Minibinder variants against Carboxylicivirga phosphoglycerate mutase

The starting design is a 72-residue helical minibinder modelled against phosphoglycerate mutase from Carboxylicivirga.

Target sequence: MKTLILARHAKTEQIGFMSSKSDFERELLPRGYSDSILVAESMKSKRIKPNLLITSKACRAEQTTERFANNLGIEPSNIVHEQFLYDGYTTSQLIDYLAQYDDHHETIMIIGHNPEIAMMAINFTDSDYLHFPTTGTISISFNTDKWSEINAREGKIEWFVSPKMLK

Starting sequence: VTVEEAFQEAIAKLNAKGIEFTEEQENFLRGKFRRVHLLLSTLSPESIIQKFFLFVRQAHKEGELNNLQKFR

Predicted starting complex, target first:
């Protein structure tokens, strides 16, 4: 069985017209950090520990991933930073990317952005709709032993959590 | 069916449900549709349109279209 966990980055500051920050550099609000801890603790209570975290290189996604890693006990060597998760990609490109990892990585978590996180969750599960607020996190299981095969399998939703659900 | 034609069909479906957009909102959504179209490029135009429609309709229900930076 392969498990793909998809998360949208946590709550982020707005860019005002007085700001010199680019969108790429937008940072989490204090609530974004606390929401990340809340979701990570929910995953920990379910005894969920991803083998690998793959994050967009946008500041807000990396900050979210750092909180997940710290609270889930994920070593930095198991955190991968990928620019394409910010720039855009096809489903085929994502699956080819995941297929390069050893199949002993049974659980991979991706931290990224809407609309891609929501669309992947809907597409992999053939769902009518899924709402992804900031820090929204879904676990999808596939009946296969190979990452290269997940596109040929309908994914099953194991759980979905959001900060609102946990408060 | 072009990317723009597919986008306009998605907007028309949302309009039929009573969801209207300003010019700024529509331009923002066009950019988001292009990302979804890229991501789901192996699906039929009808399937892409339907999935985008569902995504935007849900974002509207949650009030997220009132602040376009919330989509990012």
């Amino acid at each position: 069985m392969k498990t793909l966990i998809l998360a949208r980055h946590a709550k982020t500051e707005q860019i005002g017209f007085m700001s010199s920050k680019s969108d790429f550099e937008r940072e989490l609000l204090p609530r974004g950090y606390s929401d990340s801890i809340l979701v990570a603790e929910s995953m920990k209570s379910k005894r969920i520990k991803p083998n690998l975290l793959i994050t967009s290189k946008a500041c807000r996604a990396e900050q979210t991933t750092e909180r997940f890693a710290n609270n889930l006990g994920i070593e930095p060597s198991n955190i991968v930073h990928e620019q394409f998760l910010y720039d855009g990609y096809t489903t085929s490109q994502l699956i080819d990317y995941l297929a390069q990892y050893d199949d002993h990585h049974e659980t991979i978590m991706i931290i990224g952005h809407n609309p891609e996180i929501a669309m992947m969750a809907i597409n992999f599960t053939d769902s009518d709709y899924l709402h992804f607020p900031t820090t929204g996190t879904i676990s999808i299981s596939f009946n296969t032993d190979k990452w290269s095969e997940i596109n040929a399998r309908e994914g099953k939703i194991e759980w979905f959590v959001s900060p609102k659900m946990l408060k | 069916v072009t990317v723009e034609e597919a986008f306009q069909e998605a907007i028309a479906k949302l309009n039929a449900k009573g969801i209207e957009f300003t010019e700024e909102q529509e331009n923002f959504l066009r950019g988001k549709f292009r990302r979804v179209h890229l991501l789901l490029s192996t699906l039929s135009p009808e399937s892409i349109i339907q999935k985008f429609f569902l995504f935007v309709r849900q974002a509207h229900k949650e009030g997220e279209l009132n602040n376009l930076q919330k989509f990012r």

Binder helix 2 lays V36, L38, L39 and L40 across a surface that includes target Y89, P115 and M119, while its R35 forms a salt bridge with target E116. Helix 3 sets K51 against target I122 and F55 against target P115 and M119. The binder's tail reaches target R8, H9 and Q14. All structures and outcomes here are computed, and none has been confirmed by experiment. Mutations are always in the binder, and each mutant is built from and compared with the best design so far, the incumbent.

K51G is predicted to weaken binding sharply. Glycine removes the side chain that rests on target I122, and the binder can no longer be placed reliably. Lost packing and a more flexible helix 3 are both plausible causes.

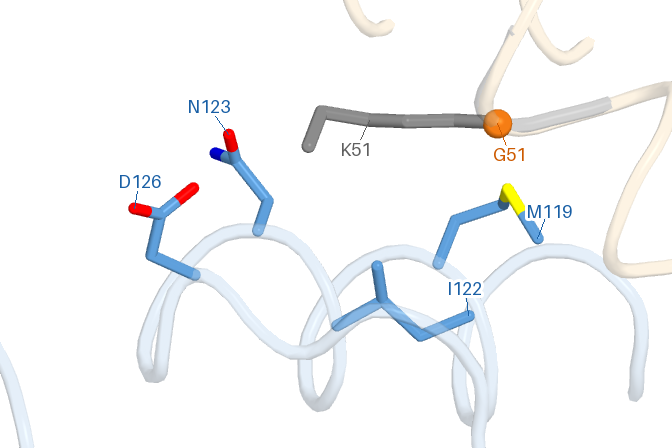
K51G is laid onto the incumbent's pose near target M119, I122 and N123, with the old side chain gray, the new one orange and target residues blue. Only one of the repeated predictions is pictured each time, with dashes for its possible hydrogen bonds; the text counts only contacts that most of the models share.

L39Q/L54K/E64H greatly weakens predicted binding. In the incumbent, L39 nestles among target Y89, M119 and M120, L54 meets target D128, and E64 grazes target H131. Making both leucines polar may cost packing, but no dependable pose emerges and the effects cannot be separated.

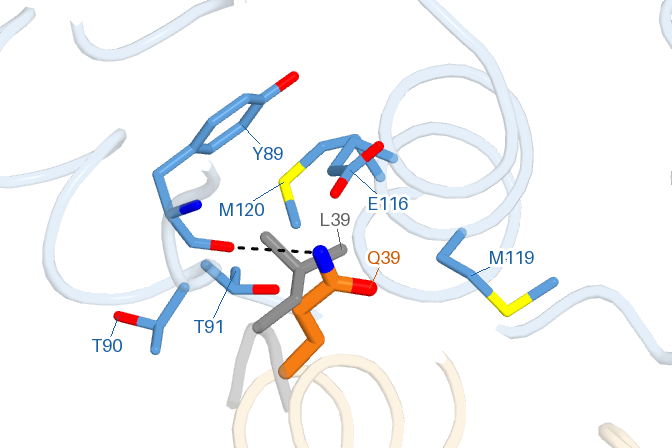
L39Q is shown among target Y89, T91, M119 and M120.

With F55N/E62N/F71Q, modelled binding is much weaker, and the binder's placement is uncertain. The F55 ring had covered target P115, A118 and M119, a nonpolar patch that probably suits asparagine poorly. Changing E62, against target H131, and F71, near target R8, may also contribute.

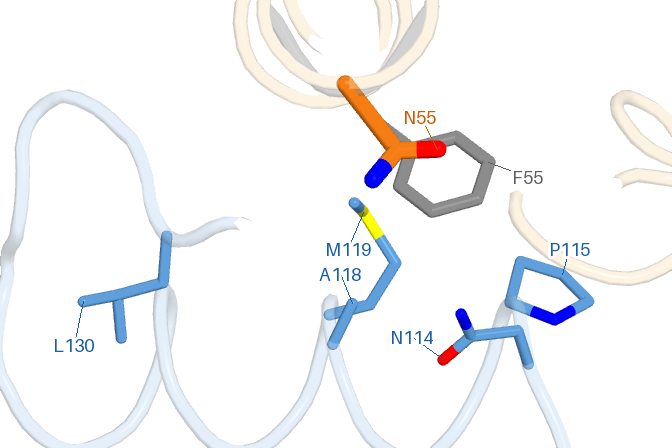
F55N is overlaid on the incumbent's pose beside target P115, A118 and M119.

K51S is expected to weaken binding severely, leaving no well-defined complex. Serine, like glycine, lacks the long aliphatic stem that lysine lays on target I122 and is a poorer helix former. Either property could explain both results.

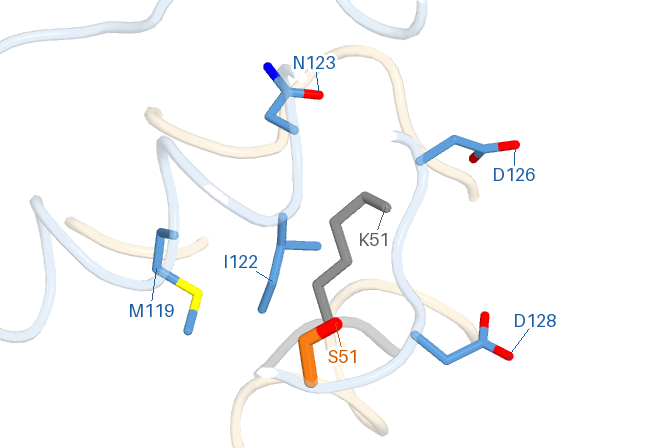
K51S appears with target I122, D126 and D128.

V36L brings a steep weakening of predicted binding. The helix 2 valine sits against target P115 and M119, whereas the leucine mutant finds no convincing fit. Since both residues are hydrophobic, size or shape seems to be the constraint.

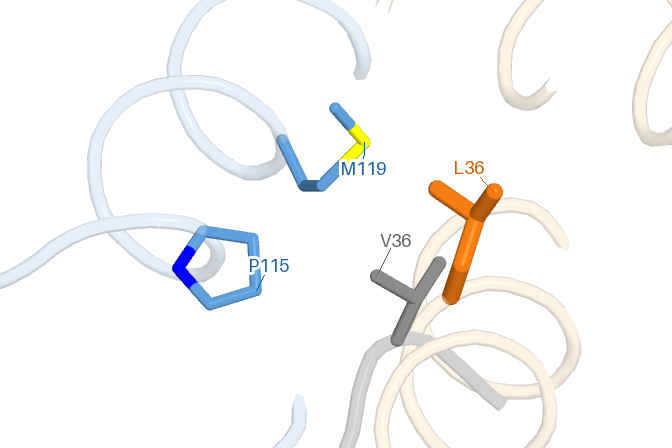
V36L is drawn next to target P115 and M119.

For V36S/Q69Y/F71H, computed binding is far weaker, with no trustworthy pose. Serine offers target P115 and M119 less nonpolar surface, tyrosine replaces a glutamine that hydrogen-bonds to the target I15 backbone, and histidine alters a marginal contact with target R8. Any of these could matter.

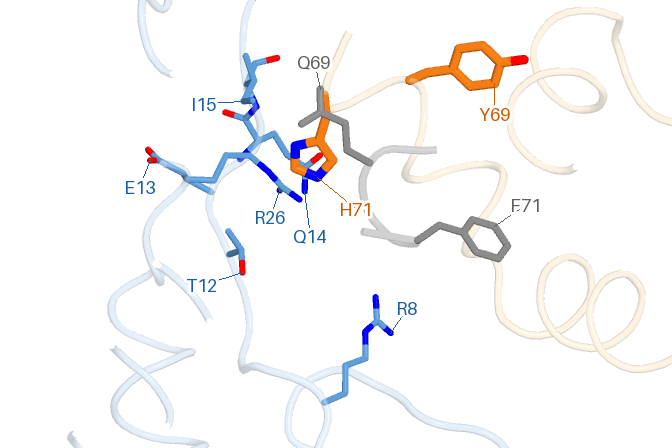
Q69Y and F71H are superimposed on the incumbent's pose near target R8, Q14 and I15.

V36I/Q58M/E62D is predicted to weaken binding. Binder I36 still meets target P115 and M119, M58 still lies on target Y129 and H131, and D62 hydrogen-bonds to that histidine. Elsewhere, binder L38 loses target Y89 while binder L54 and N67 gain packing. These contacts do not clearly explain the decline, and the starting design remains the incumbent.

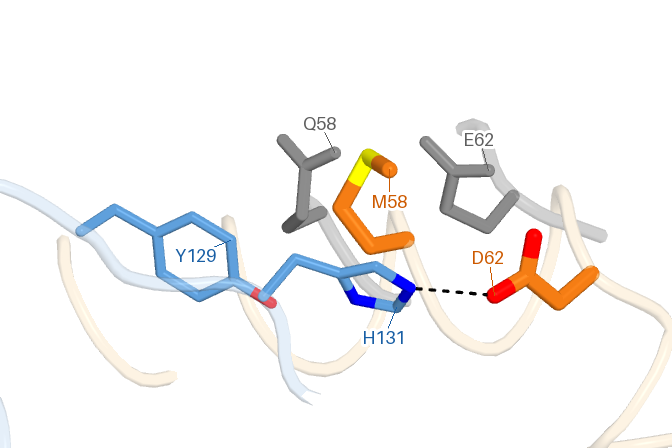
Q58M and E62D are shown beside target Y129 and H131.

T42D is predicted to strengthen binding greatly. In the loop after helix 2, threonine only brushes target S92, while aspartate hydrogen-bonds to target N123 and forms a salt bridge with target R153. This charge pairing probably anchors the loop. Binder L43 also gains packing with target R153, and binder K51 a hydrogen bond to the target S127 backbone, although packing on target H131 is lost. The mutant becomes the incumbent.

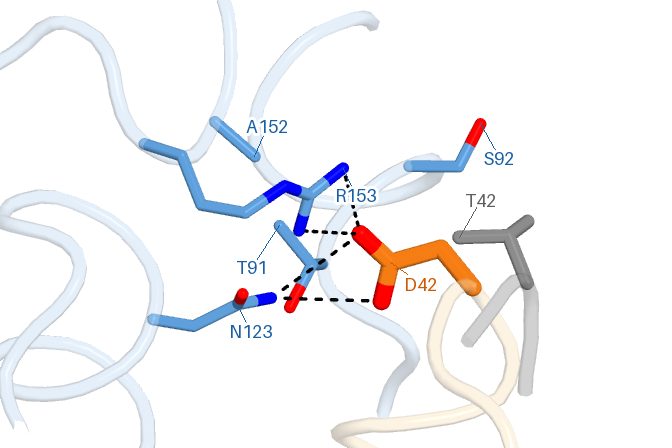
T42D appears with target S92, N123 and R153.

S41E/F55Q/N67E weakens modelled binding substantially, and the complex is poorly defined. Binder S41 and N67 had only glancing contact with target T90 and Q14, respectively. Losing the F55 ring from target P115 and M119 is a reasonable suspect, though the added negative charges cannot be excluded.

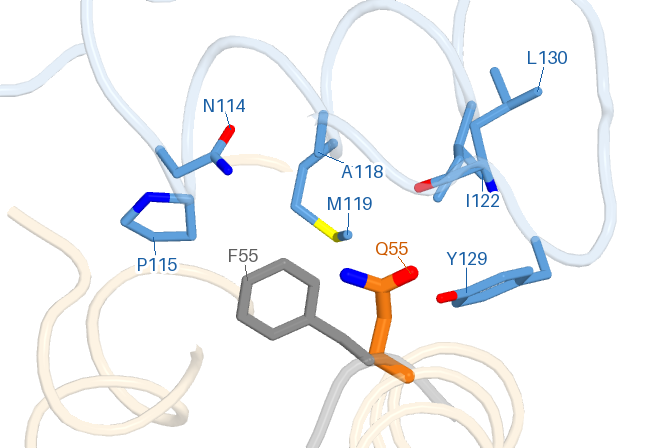
F55Q is drawn among target P115, A118, M119 and Y129.

Under L38F/F52Y/F55W, predicted binding weakens drastically. All three side chains grow: position 38 by target Y89 and T90, position 52 at the fringe of target M119, and position 55 over target P115. Crowding is a possible cause, but there is no reliable pose in which to check it.

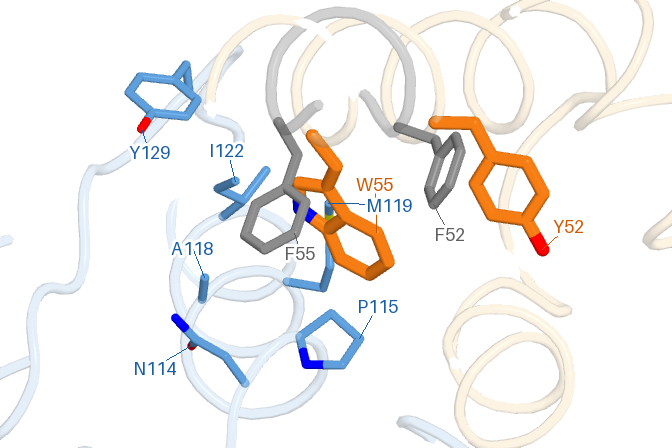
F55W and F52Y are placed on the incumbent's pose near target P115, M119 and I122.

K32Q strengthens predicted binding. The helix 2 lysine leans on target P115, whereas glutamine only skims it and target N114. The new contacts arise in the binder's tail: the F71 backbone hydrogen-bonds to target R8, and R72 gains a hydrogen bond to the target N114 backbone and a salt bridge with target E116. The benefit may therefore be indirect. K32Q joins T42D in the incumbent.

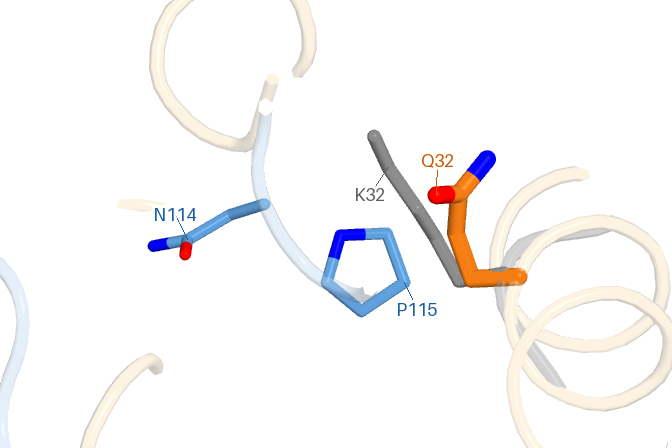
K32Q is shown next to target N114 and P115.

L39K is expected to weaken binding markedly, and the binder has no settled position. Leucine had fitted among target Y89, T90, E116, M119 and M120. Burying a charge there probably costs more than the nearby glutamate can repay.

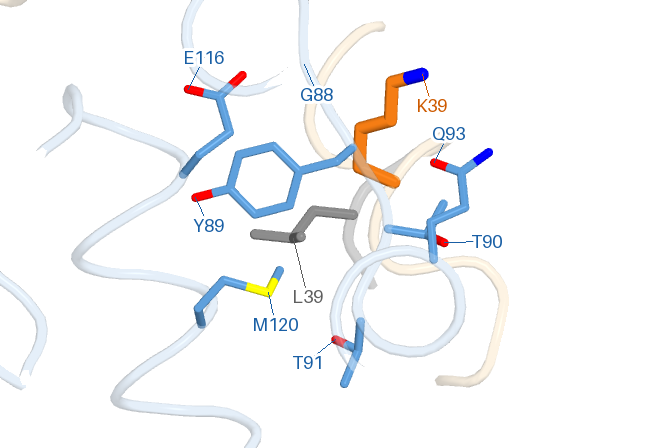
L39K appears among target Y89, T91, E116 and M120.

With L39A/F71M/R72T, computed binding strengthens. Binder A39 gives up leucine's packing but keeps its backbone hydrogen bonds to target T91, while M71 hardly engages the target. Binder T72 loses the salt bridge to target E116 but hydrogen-bonds to target R26 and, through its backbone, to target R8 and N114. It also removes a positive charge near target R60, which may suit this arginine-rich site. No single mutation can be credited, and all three are carried forward.

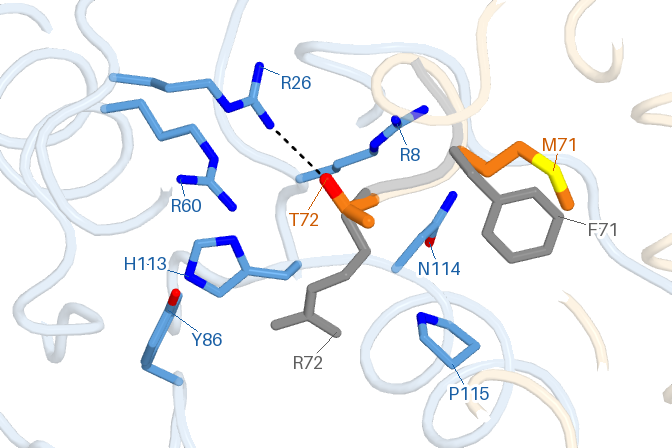
R72T and F71M are drawn with target R8, R26, R60 and N114.

R35H leaves predicted binding about the same. Histidine keeps the packing against target P115 and E116, trades the salt bridge to that glutamate for a hydrogen bond, and loses the bond to the target Y86 backbone. A shorter polar partner apparently suffices, but the incumbent keeps R35.

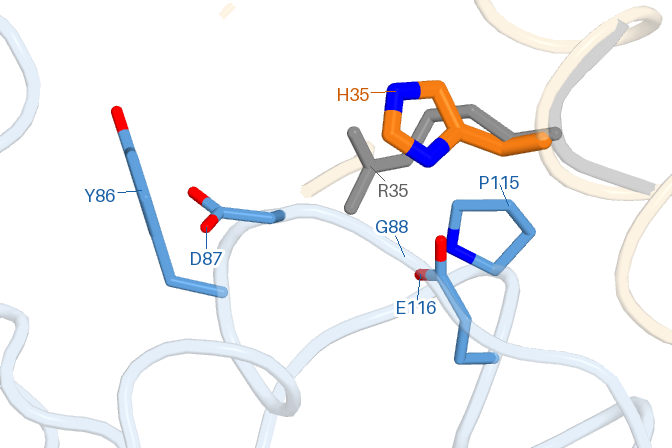
R35H is shown near target Y86, P115 and E116.

L54R makes little difference to modelled binding and is not retained. Both side chains lie against target Y129, suggesting that arginine's aliphatic stem can stand in for leucine at this helix 3 position.

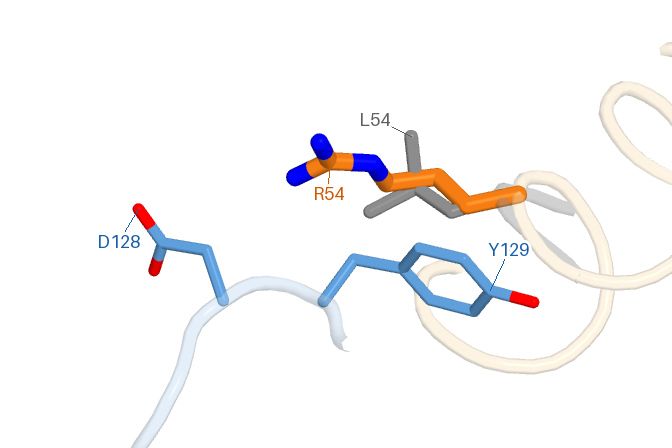
L54R appears beside target D128 and Y129.

A39L/Q58T/M71N is predicted to weaken binding heavily. Binder L39 regains its earlier packing, T58 still meets target Y129 and H131, and N71 lightly touches target N114. Elsewhere, binder L43 loses target N123 and R153, and binder R35 shifts its hydrogen bond from the backbone of target Y86 to that of target N114. A less well seated loop may contribute, but the responsible mutation is unclear and the incumbent stands.

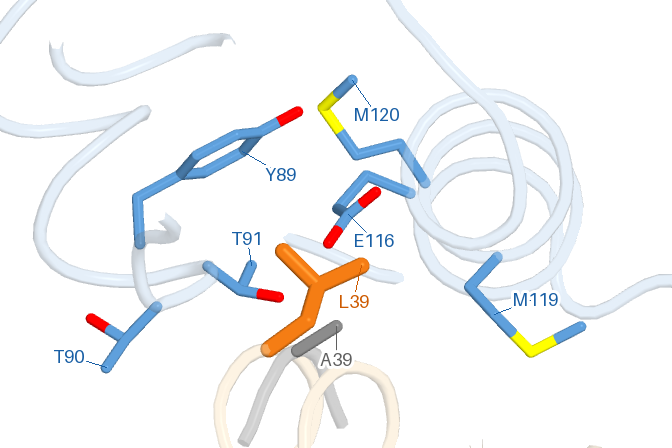
A39L is drawn among target Y89, T91, M119 and M120.

The best design overall carries K32Q/L39A/T42D/F71M/R72T. Its interface is confidently modelled, and it is predicted to bind far more strongly than the start.

Final sequence: VTVEEAFQEAIAKLNAKGIEFTEEQENFLRGQFRRVHLALSDLSPESIIQKFFLFVRQAHKEGELNNLQKMT

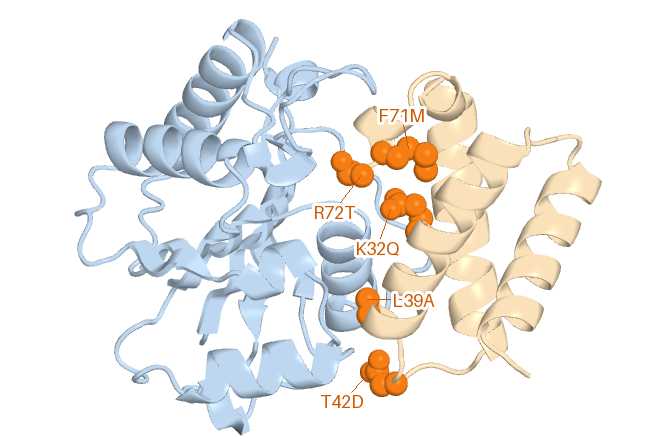
The whole final complex shows the target in pale blue and the binder in pale orange, with side chains that differ from the start as orange spheres.

The predictions favor a closely fitted hydrophobic center over target P115 and M119, supplied by binder V36 and F55, although F55 is only varied alongside other mutations. Around it, they favor aspartate at binder position 42 facing target N123 and R153, lysine at 51 along target I122, and glutamine over lysine at 32. Binder position 35 accepts arginine or histidine as a partner for target E116, and 54 accepts leucine or arginine against target Y129. Alanine at 39, bonded through its backbone to target T91, is favored in combination with M71 and a neutral, hydrogen-bonding T72 in the binder's tail. The predictions argue against glycine or serine at binder position 51, leucine at 36 and lysine at 39, and, less certainly, against polar or bulkier replacements at 55.